The target is a DUF3297 family protein from Rhizobacter sp.

Target sequence: MNEAKQAPDMPDRLSVDPRSPHHDAAVFEHEIGIRLNGKERFDVEEYCISEGWVKVPAGRALDRKGQPLTIKLKGKVEAFYR

Starting minibinder: QNLSREERLARSMYYPALYAYRMFVATGSRRVVEETKRYYRERMSPFAFRIFEREVERVFEENQ

In silico complex, binder last:
């Protein structure tokens, strides 16, 4: 049954990792966009609007928690459905 | 616009598909891919899930 007729409210924090408590599969059933300081990025792996950051890839190695390395970029974050 | 709903959905599925690929590159294991498929099969429509599976195959093929 198709349950994704309406996009959910865009979350304050979202992760691409399905094991993260901040992952929401329903969001990814819709075309999304993410901006940092007004410039759209296409490599964001996690964001938080209220804290003002995005995480983007920073290499192919793992961090101590077993996830690919990222770098946190601070700024004004906007997330939207297209 | 010539983009179908199918194509728009594939663009969104790129995000989790690319993450799964990055986990594969870093670990040598398809565990995250399989866990994500299992997770999405229970939560997405069959149509959306099939698009996710196809996007995963595309990302893996294009990056090898």
């Amino acid at each position: 049954m198709n349950e994704a007729k309406q996009a959910p409210d865009m979350p304050d924090r979202l992760s691409v990792d399905p094991r993260s408590p901040h992952h929401d599969a329903a969001v990814f059933e819709h075309e999304i966009g993410i901006r940092l300081n007004g410039k759209e990025r296409f490599d964001v792996e996690e964001y938080c609007i209220s804290e003002g950051w995005v995480k983007v890839p920073a290499g192919r190695a793992l961090d101590r928690k077993g996830q690919p390395l990222t770098i946190k970029l601070k700024g004004k974050v906007e997330a939207f459905y297209r | 616009q010539n983009l179908s709903r199918e194509e728009r959905l594939a663009r969104s599925m790129y995000y989790p598909a690319l993450y799964a690929y990055r986990m594969f590159v870093a670990t040598g294991s398809r565990r995250v891919v399989e866990e994500t498929k299992r997770y999405y099969r229970e939560r997405m429509s069959p149509f959306a899930f099939r698009i996710f599976e196809r996007e995963v195959e595309r990302v893996f093929e294009e990056n090898q």

Every structure and outcome here is a computed prediction rather than a measurement.

## Step 1: S12N/E35N

With S12N/E35N, predicted binding gets far worse than for the starting design, our baseline. Binder S12, in helix 1, hydrogen-bonds to the backbone of target F28 and H30, while binder E35, in helix 2, only grazes target R19. The variant cannot be placed reliably. Asparagine may be too long for serine's spot, but neither substitution is isolated.

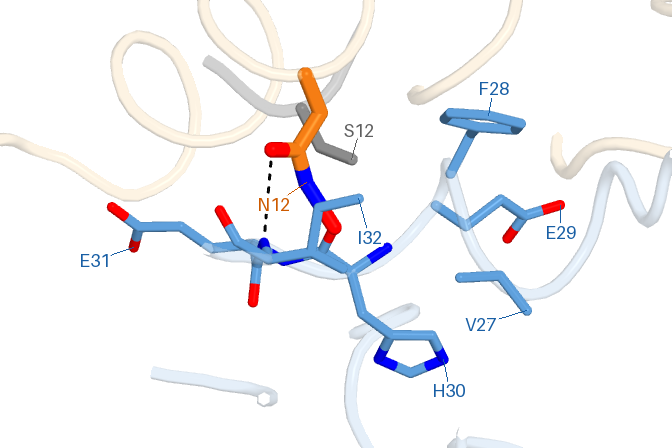
S12N near target F28, E29 and H30, with the old side chain gray, the new one orange and target residues blue. In every panel, a dashed line is a polar contact in that particular model; the discussion ignores those that don't recur across predictions.

## Step 2: Y19A

Put Y19A on the binder, and predicted affinity falls far below the baseline. This helix 1 tyrosine rests against target V16, D17 and P68 and hydrogen-bonds to D17. Alanine offers neither ring nor hydroxyl, which probably explains why no convincing complex emerges.

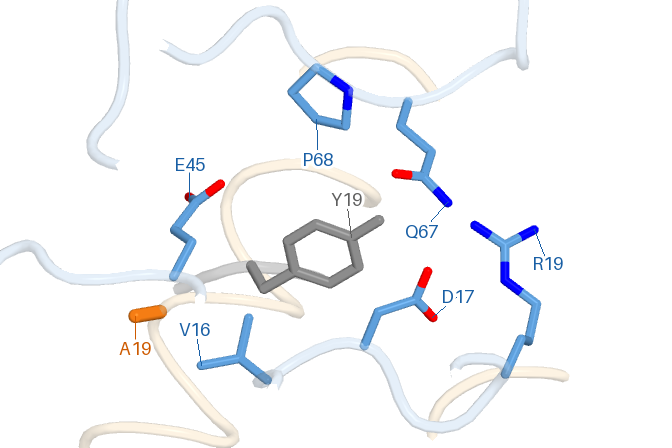
Y19A laid onto the baseline pose, beside target V16, D17 and P68.

## Step 3: R22Q

Modeling suggests that R22Q loosens binding. From helix 1, R22 lies against target E45, P57 and P68, forms a salt bridge with E45, and hydrogen-bonds to the backbone of G59 and L69. The variant's placement is uncertain, but a shorter, neutral glutamine is unlikely to sustain that network.

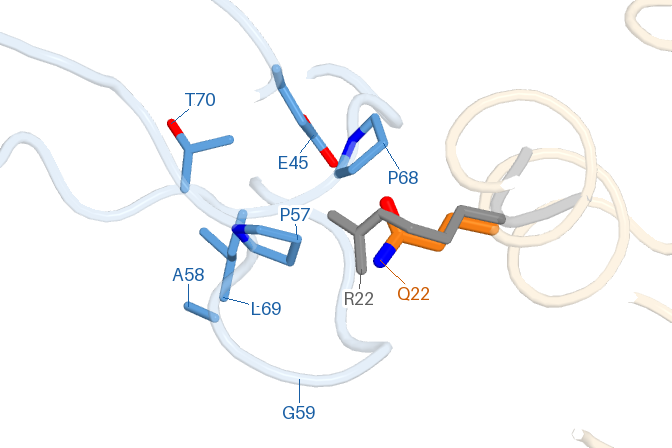
R22Q among target E45, P57, G59, P68 and L69.

## Step 4: S45A

For S45A, we'd expect much weaker binding than the baseline's. This binder loop serine only brushes target E29, yet the alanine variant has no dependable docked position. The hydroxyl might support the loop's shape; the contacts alone don't explain so large a loss.

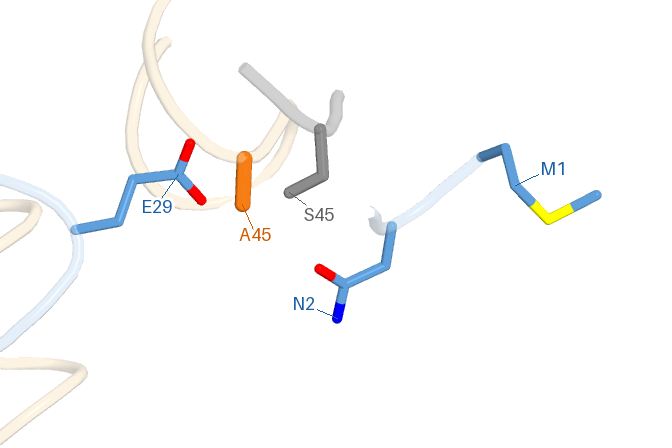
S45A laid onto the baseline pose, near target M1, N2 and E29.

## Step 5: R8Y

The R8Y change seems to hurt predicted binding badly. Binder R8, in helix 1, makes a salt bridge with target E31. Tyrosine trades that positive charge for a rigid ring, a plausible reason why the variant finds no clear binding mode.

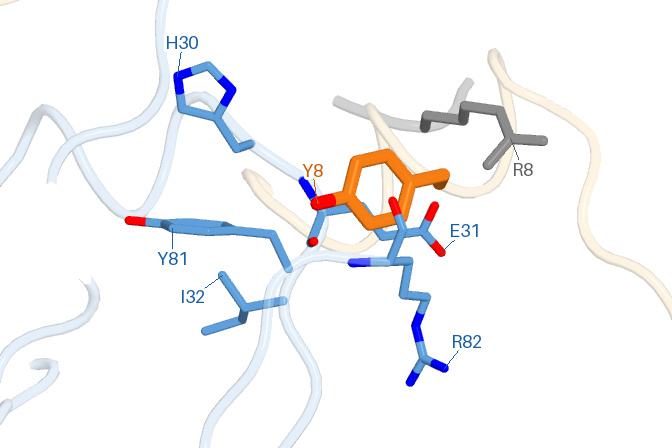
R8Y laid onto the baseline pose, near target H30, E31 and R82.

## Step 6: P16I/Y19H

For P16I/Y19H, the computed result is a loss in binding. In helix 1, P16 contacts target F28, and Y19 covers target V16, D17 and P68. The new complex is too uncertain to read. Histidine may fall short of tyrosine's hydrogen bond to D17, though either substitution could be responsible.

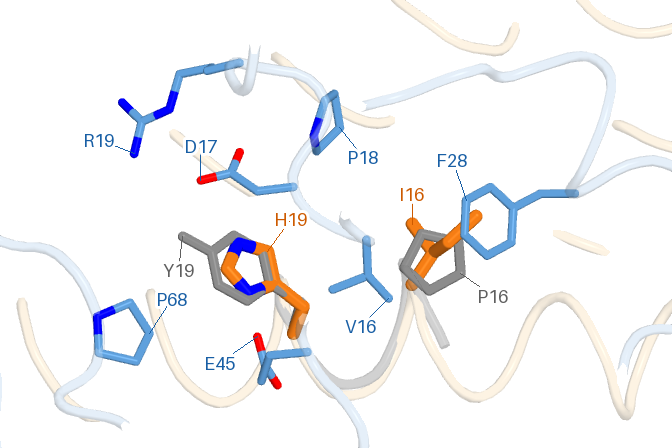
P16I/Y19H with target V16, D17, F28 and P68.

## Step 7: R8Q

When it comes to R8Q, predicted binding gets worse, so the starting design remains the baseline. Glutamine is polar and flexible but cannot form the salt bridge to target E31, and again the pose is unreliable. Together with R8Y, this suggests that binder position 8 needs its charge.

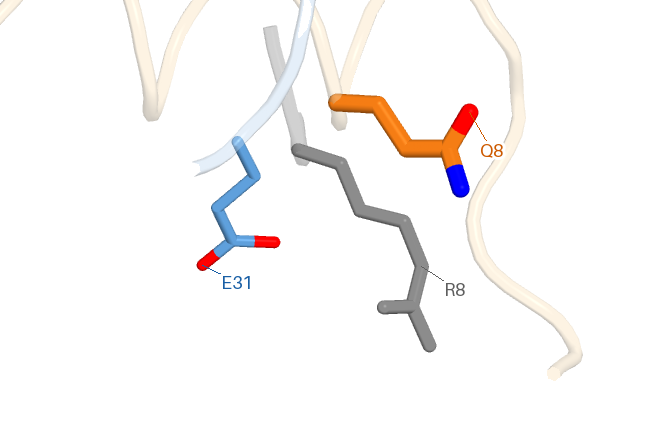
R8Q beside target E31.

## Step 8: I51V

With I51V on the binder, predicted affinity increases, making this the new baseline. Neither side chain at this helix 3 position keeps contact with the target. Elsewhere, binder Y15 gains contact with target I34 and the backbone of binder S45 hydrogen-bonds to target E29, while binder R11 loses its salt bridge to target E31. The smaller valine may let the helices settle differently.

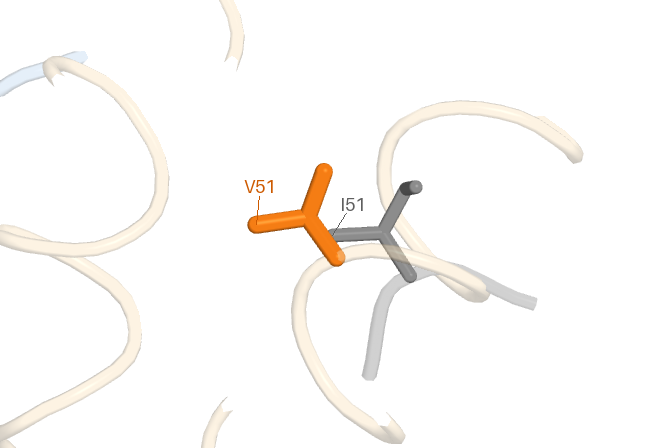
I51V, with no target residue close enough to draw.

## Step 9: F47E

The modeled complex suggests that F47E tightens binding, and it joins I51V in the baseline. This helix 3 position has no lasting target contact before or after, so the contacts don't explain the gain. One possibility is that glutamate stabilizes the start of the helix, where negative charge is often favorable.

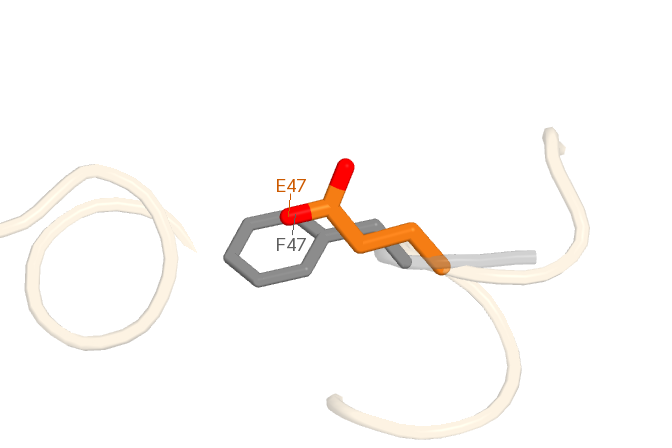
F47E, with no target residue within drawing range.

## Step 10: M44L

For M44L, we'd expect binding about on par with the baseline, which keeps methionine. Both side chains reach from the binder loop to target A25 and E29, so leucine looks like an adequate hydrophobic stand-in. Other contacts shift with no clear net benefit: target P18, for example, gains binder Y19 and loses binder T36.

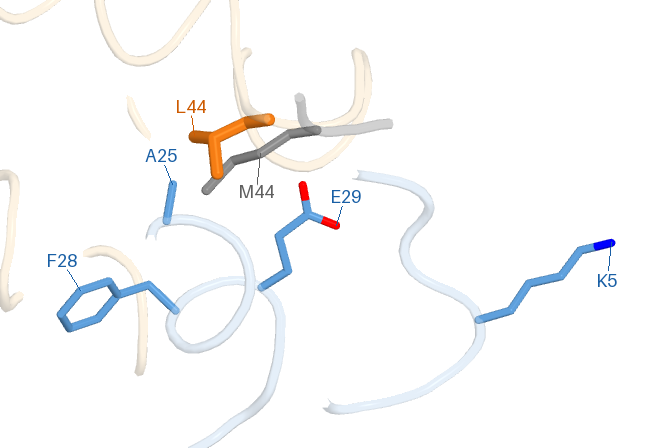
M44L near target A25, F28 and E29.

## Step 11: A26N/Y39F

The A26N/Y39F pair appears to do major harm to predicted binding. Binder N26, in helix 1, still meets target L62, but now sets a polar amide against that hydrophobic side chain. In helix 2, F39 keeps tyrosine's contact with target H23 but loses P18. Binder Y15 also leaves target F28. Either substitution, or both, could be to blame.

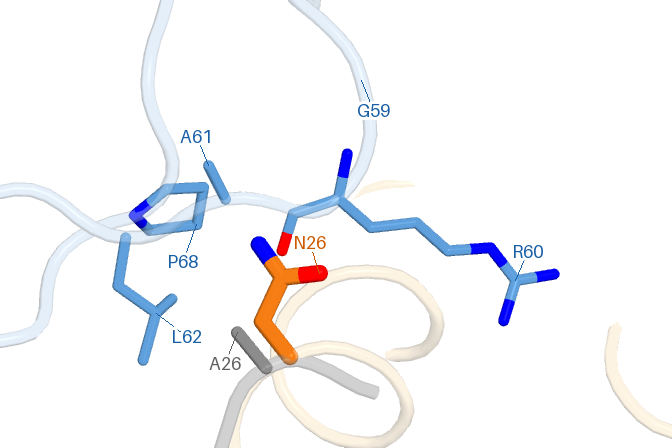
A26N near target R60, A61, L62 and P68.

## Step 12: R43N

Computed binding for R43N shows a large loss against the baseline. Binder R43, in helix 2, leans on target A25 and has a backbone hydrogen bond to target K5; asparagine only skims A25 and E29. Helix 1 shifts too: despite some new contacts, binder Y15, Y19 and V25 lose target I32, P68 and R60, respectively. The long arginine may help seat the whole binder.

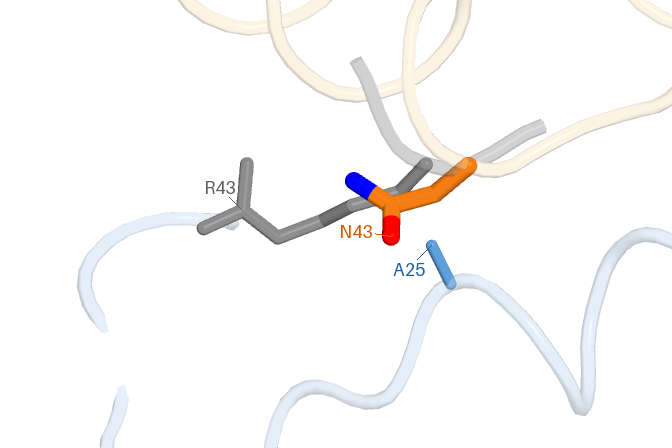
R43N beside target A25.

## Step 13: A48H

With A48H, predicted binding gets worse. Histidine, like alanine, touches target E29 from helix 3. However, binder R8 and L9 lose their packing against target E31 and E29, respectively, and binder S12 moves a hydrogen bond from the backbone of target F28 to that of E29. The extra bulk probably nudges helix 1 out of place.

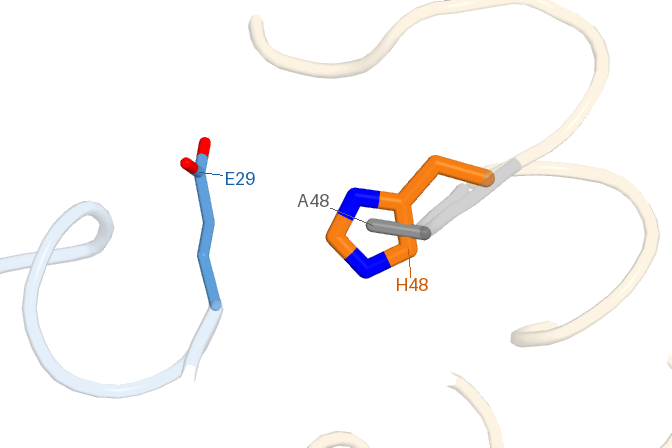
A48H beside target E29.

## Step 14: E35T

Put E35T on the binder, and predicted affinity drops sharply. In the current baseline, this helix 2 glutamate forms a salt bridge with target R19. Short, neutral threonine makes only glancing contact with target P18, and binder Y15 loses target F28. Binder Y19 and V32 pick up P18, which apparently cannot make up for the missing charge pair.

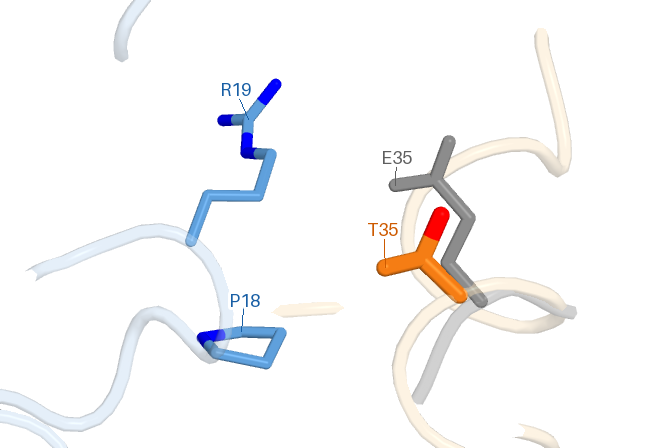
E35T near target P18 and R19.

## Step 15: P16L

The model suggests that P16L tightens binding, and it is carried forward. Proline touches only target F28, whereas leucine reaches target V16 too. Binder Y19 and Y40 gain target P18 as binder T36 loses it, and binder M44 leaves target A25. Leucine likely fills the hydrophobic patch better, and it restores a backbone NH that could steady helix 1.

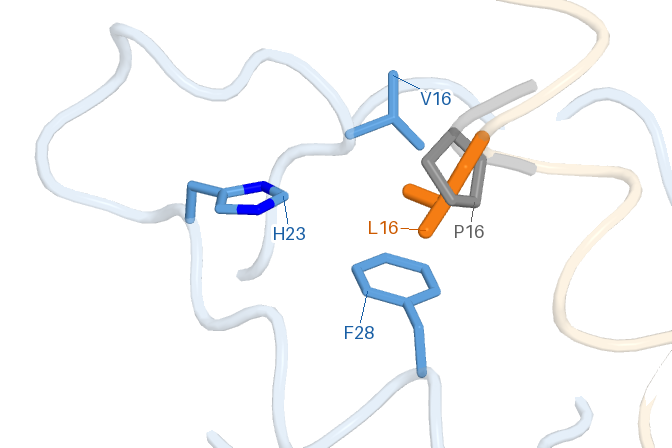
P16L among target V16, H23 and F28.

## Step 16: Y39W

For Y39W, we'd expect binding to roughly match the baseline, so tyrosine stays. Either ring lies against target P18 and H23 from helix 2. Binder R11 regains its salt bridge to target E31, while binder Y40 loses target P18. The larger ring seems tolerated without adding much.

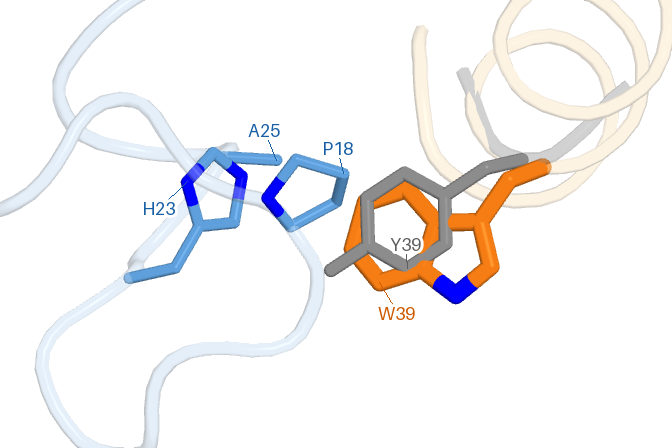
Y39W near target P18, H23 and A25.

## Step 17: Y15R/M44L

The Y15R/M44L change seems to help predicted binding, and both substitutions are kept. In helix 1, Y15 contacts target F28, I32, I34, F42 and V44 and hydrogen-bonds to the backbone of target R41. Arginine instead runs along target V16, F28 and I32 and hydrogen-bonds to the backbone of I32 and V44. In the binder loop, L44 keeps methionine's contact with target E29.

Binder R11 gains packing and a salt bridge with target E31, binder R8 trades packing against E31 for a hydrogen bond to the backbone of target R82, and binder Y40 loses target P18 and A25. Since M44L alone is about neutral on an earlier baseline, Y15R is the likelier contributor, perhaps because its stem covers hydrophobic surface while its tip reaches backbone carbonyls.

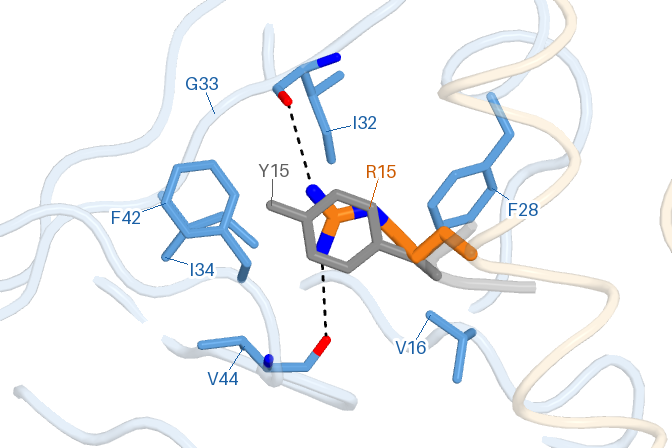
Y15R among target V16, F28, I32, I34, F42 and V44.

## What this target wants

The best design overall is Y15R/P16L/M44L/F47E/I51V. It is predicted to bind far better than the start, and its interface is modeled with confidence.

Final sequence: QNLSREERLARSMYRLALYAYRMFVATGSRRVVEETKRYYRERLSPEAFRVFEREVERVFEENQ

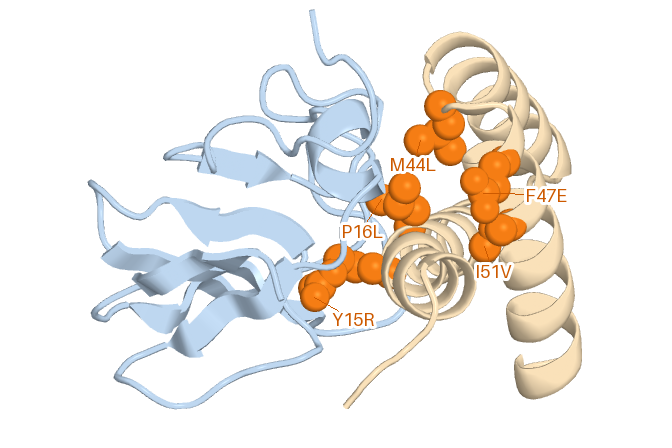
The whole final complex, with the target pale blue, the binder pale orange and side chains that differ from the start as orange spheres.

The predictions favor an interface carried by binder helix 1. They prefer arginines at 8 and 22 to pair with target E31 and E45, and probably another at 15 to reach the target backbone. Leucine at 16 suits target V16 and F28, and tyrosine at 19 supplies both packing and a hydrogen bond to target D17. Small residues at 12 and 26 look sensible, though neither position is tested alone.

Outside helix 1, the models favor glutamate at binder position 35 facing target R19, tyrosine or tryptophan at 39, arginine at 43, methionine or leucine at 44, and serine at 45. Binder E47 and V51 appear to help indirectly.

The predictions argue against neutral replacements at binder positions 8, 22, 35 and 43, removing the ring at 19 or the hydroxyl at 45, and adding bulk at 48, where alanine sits against target E29.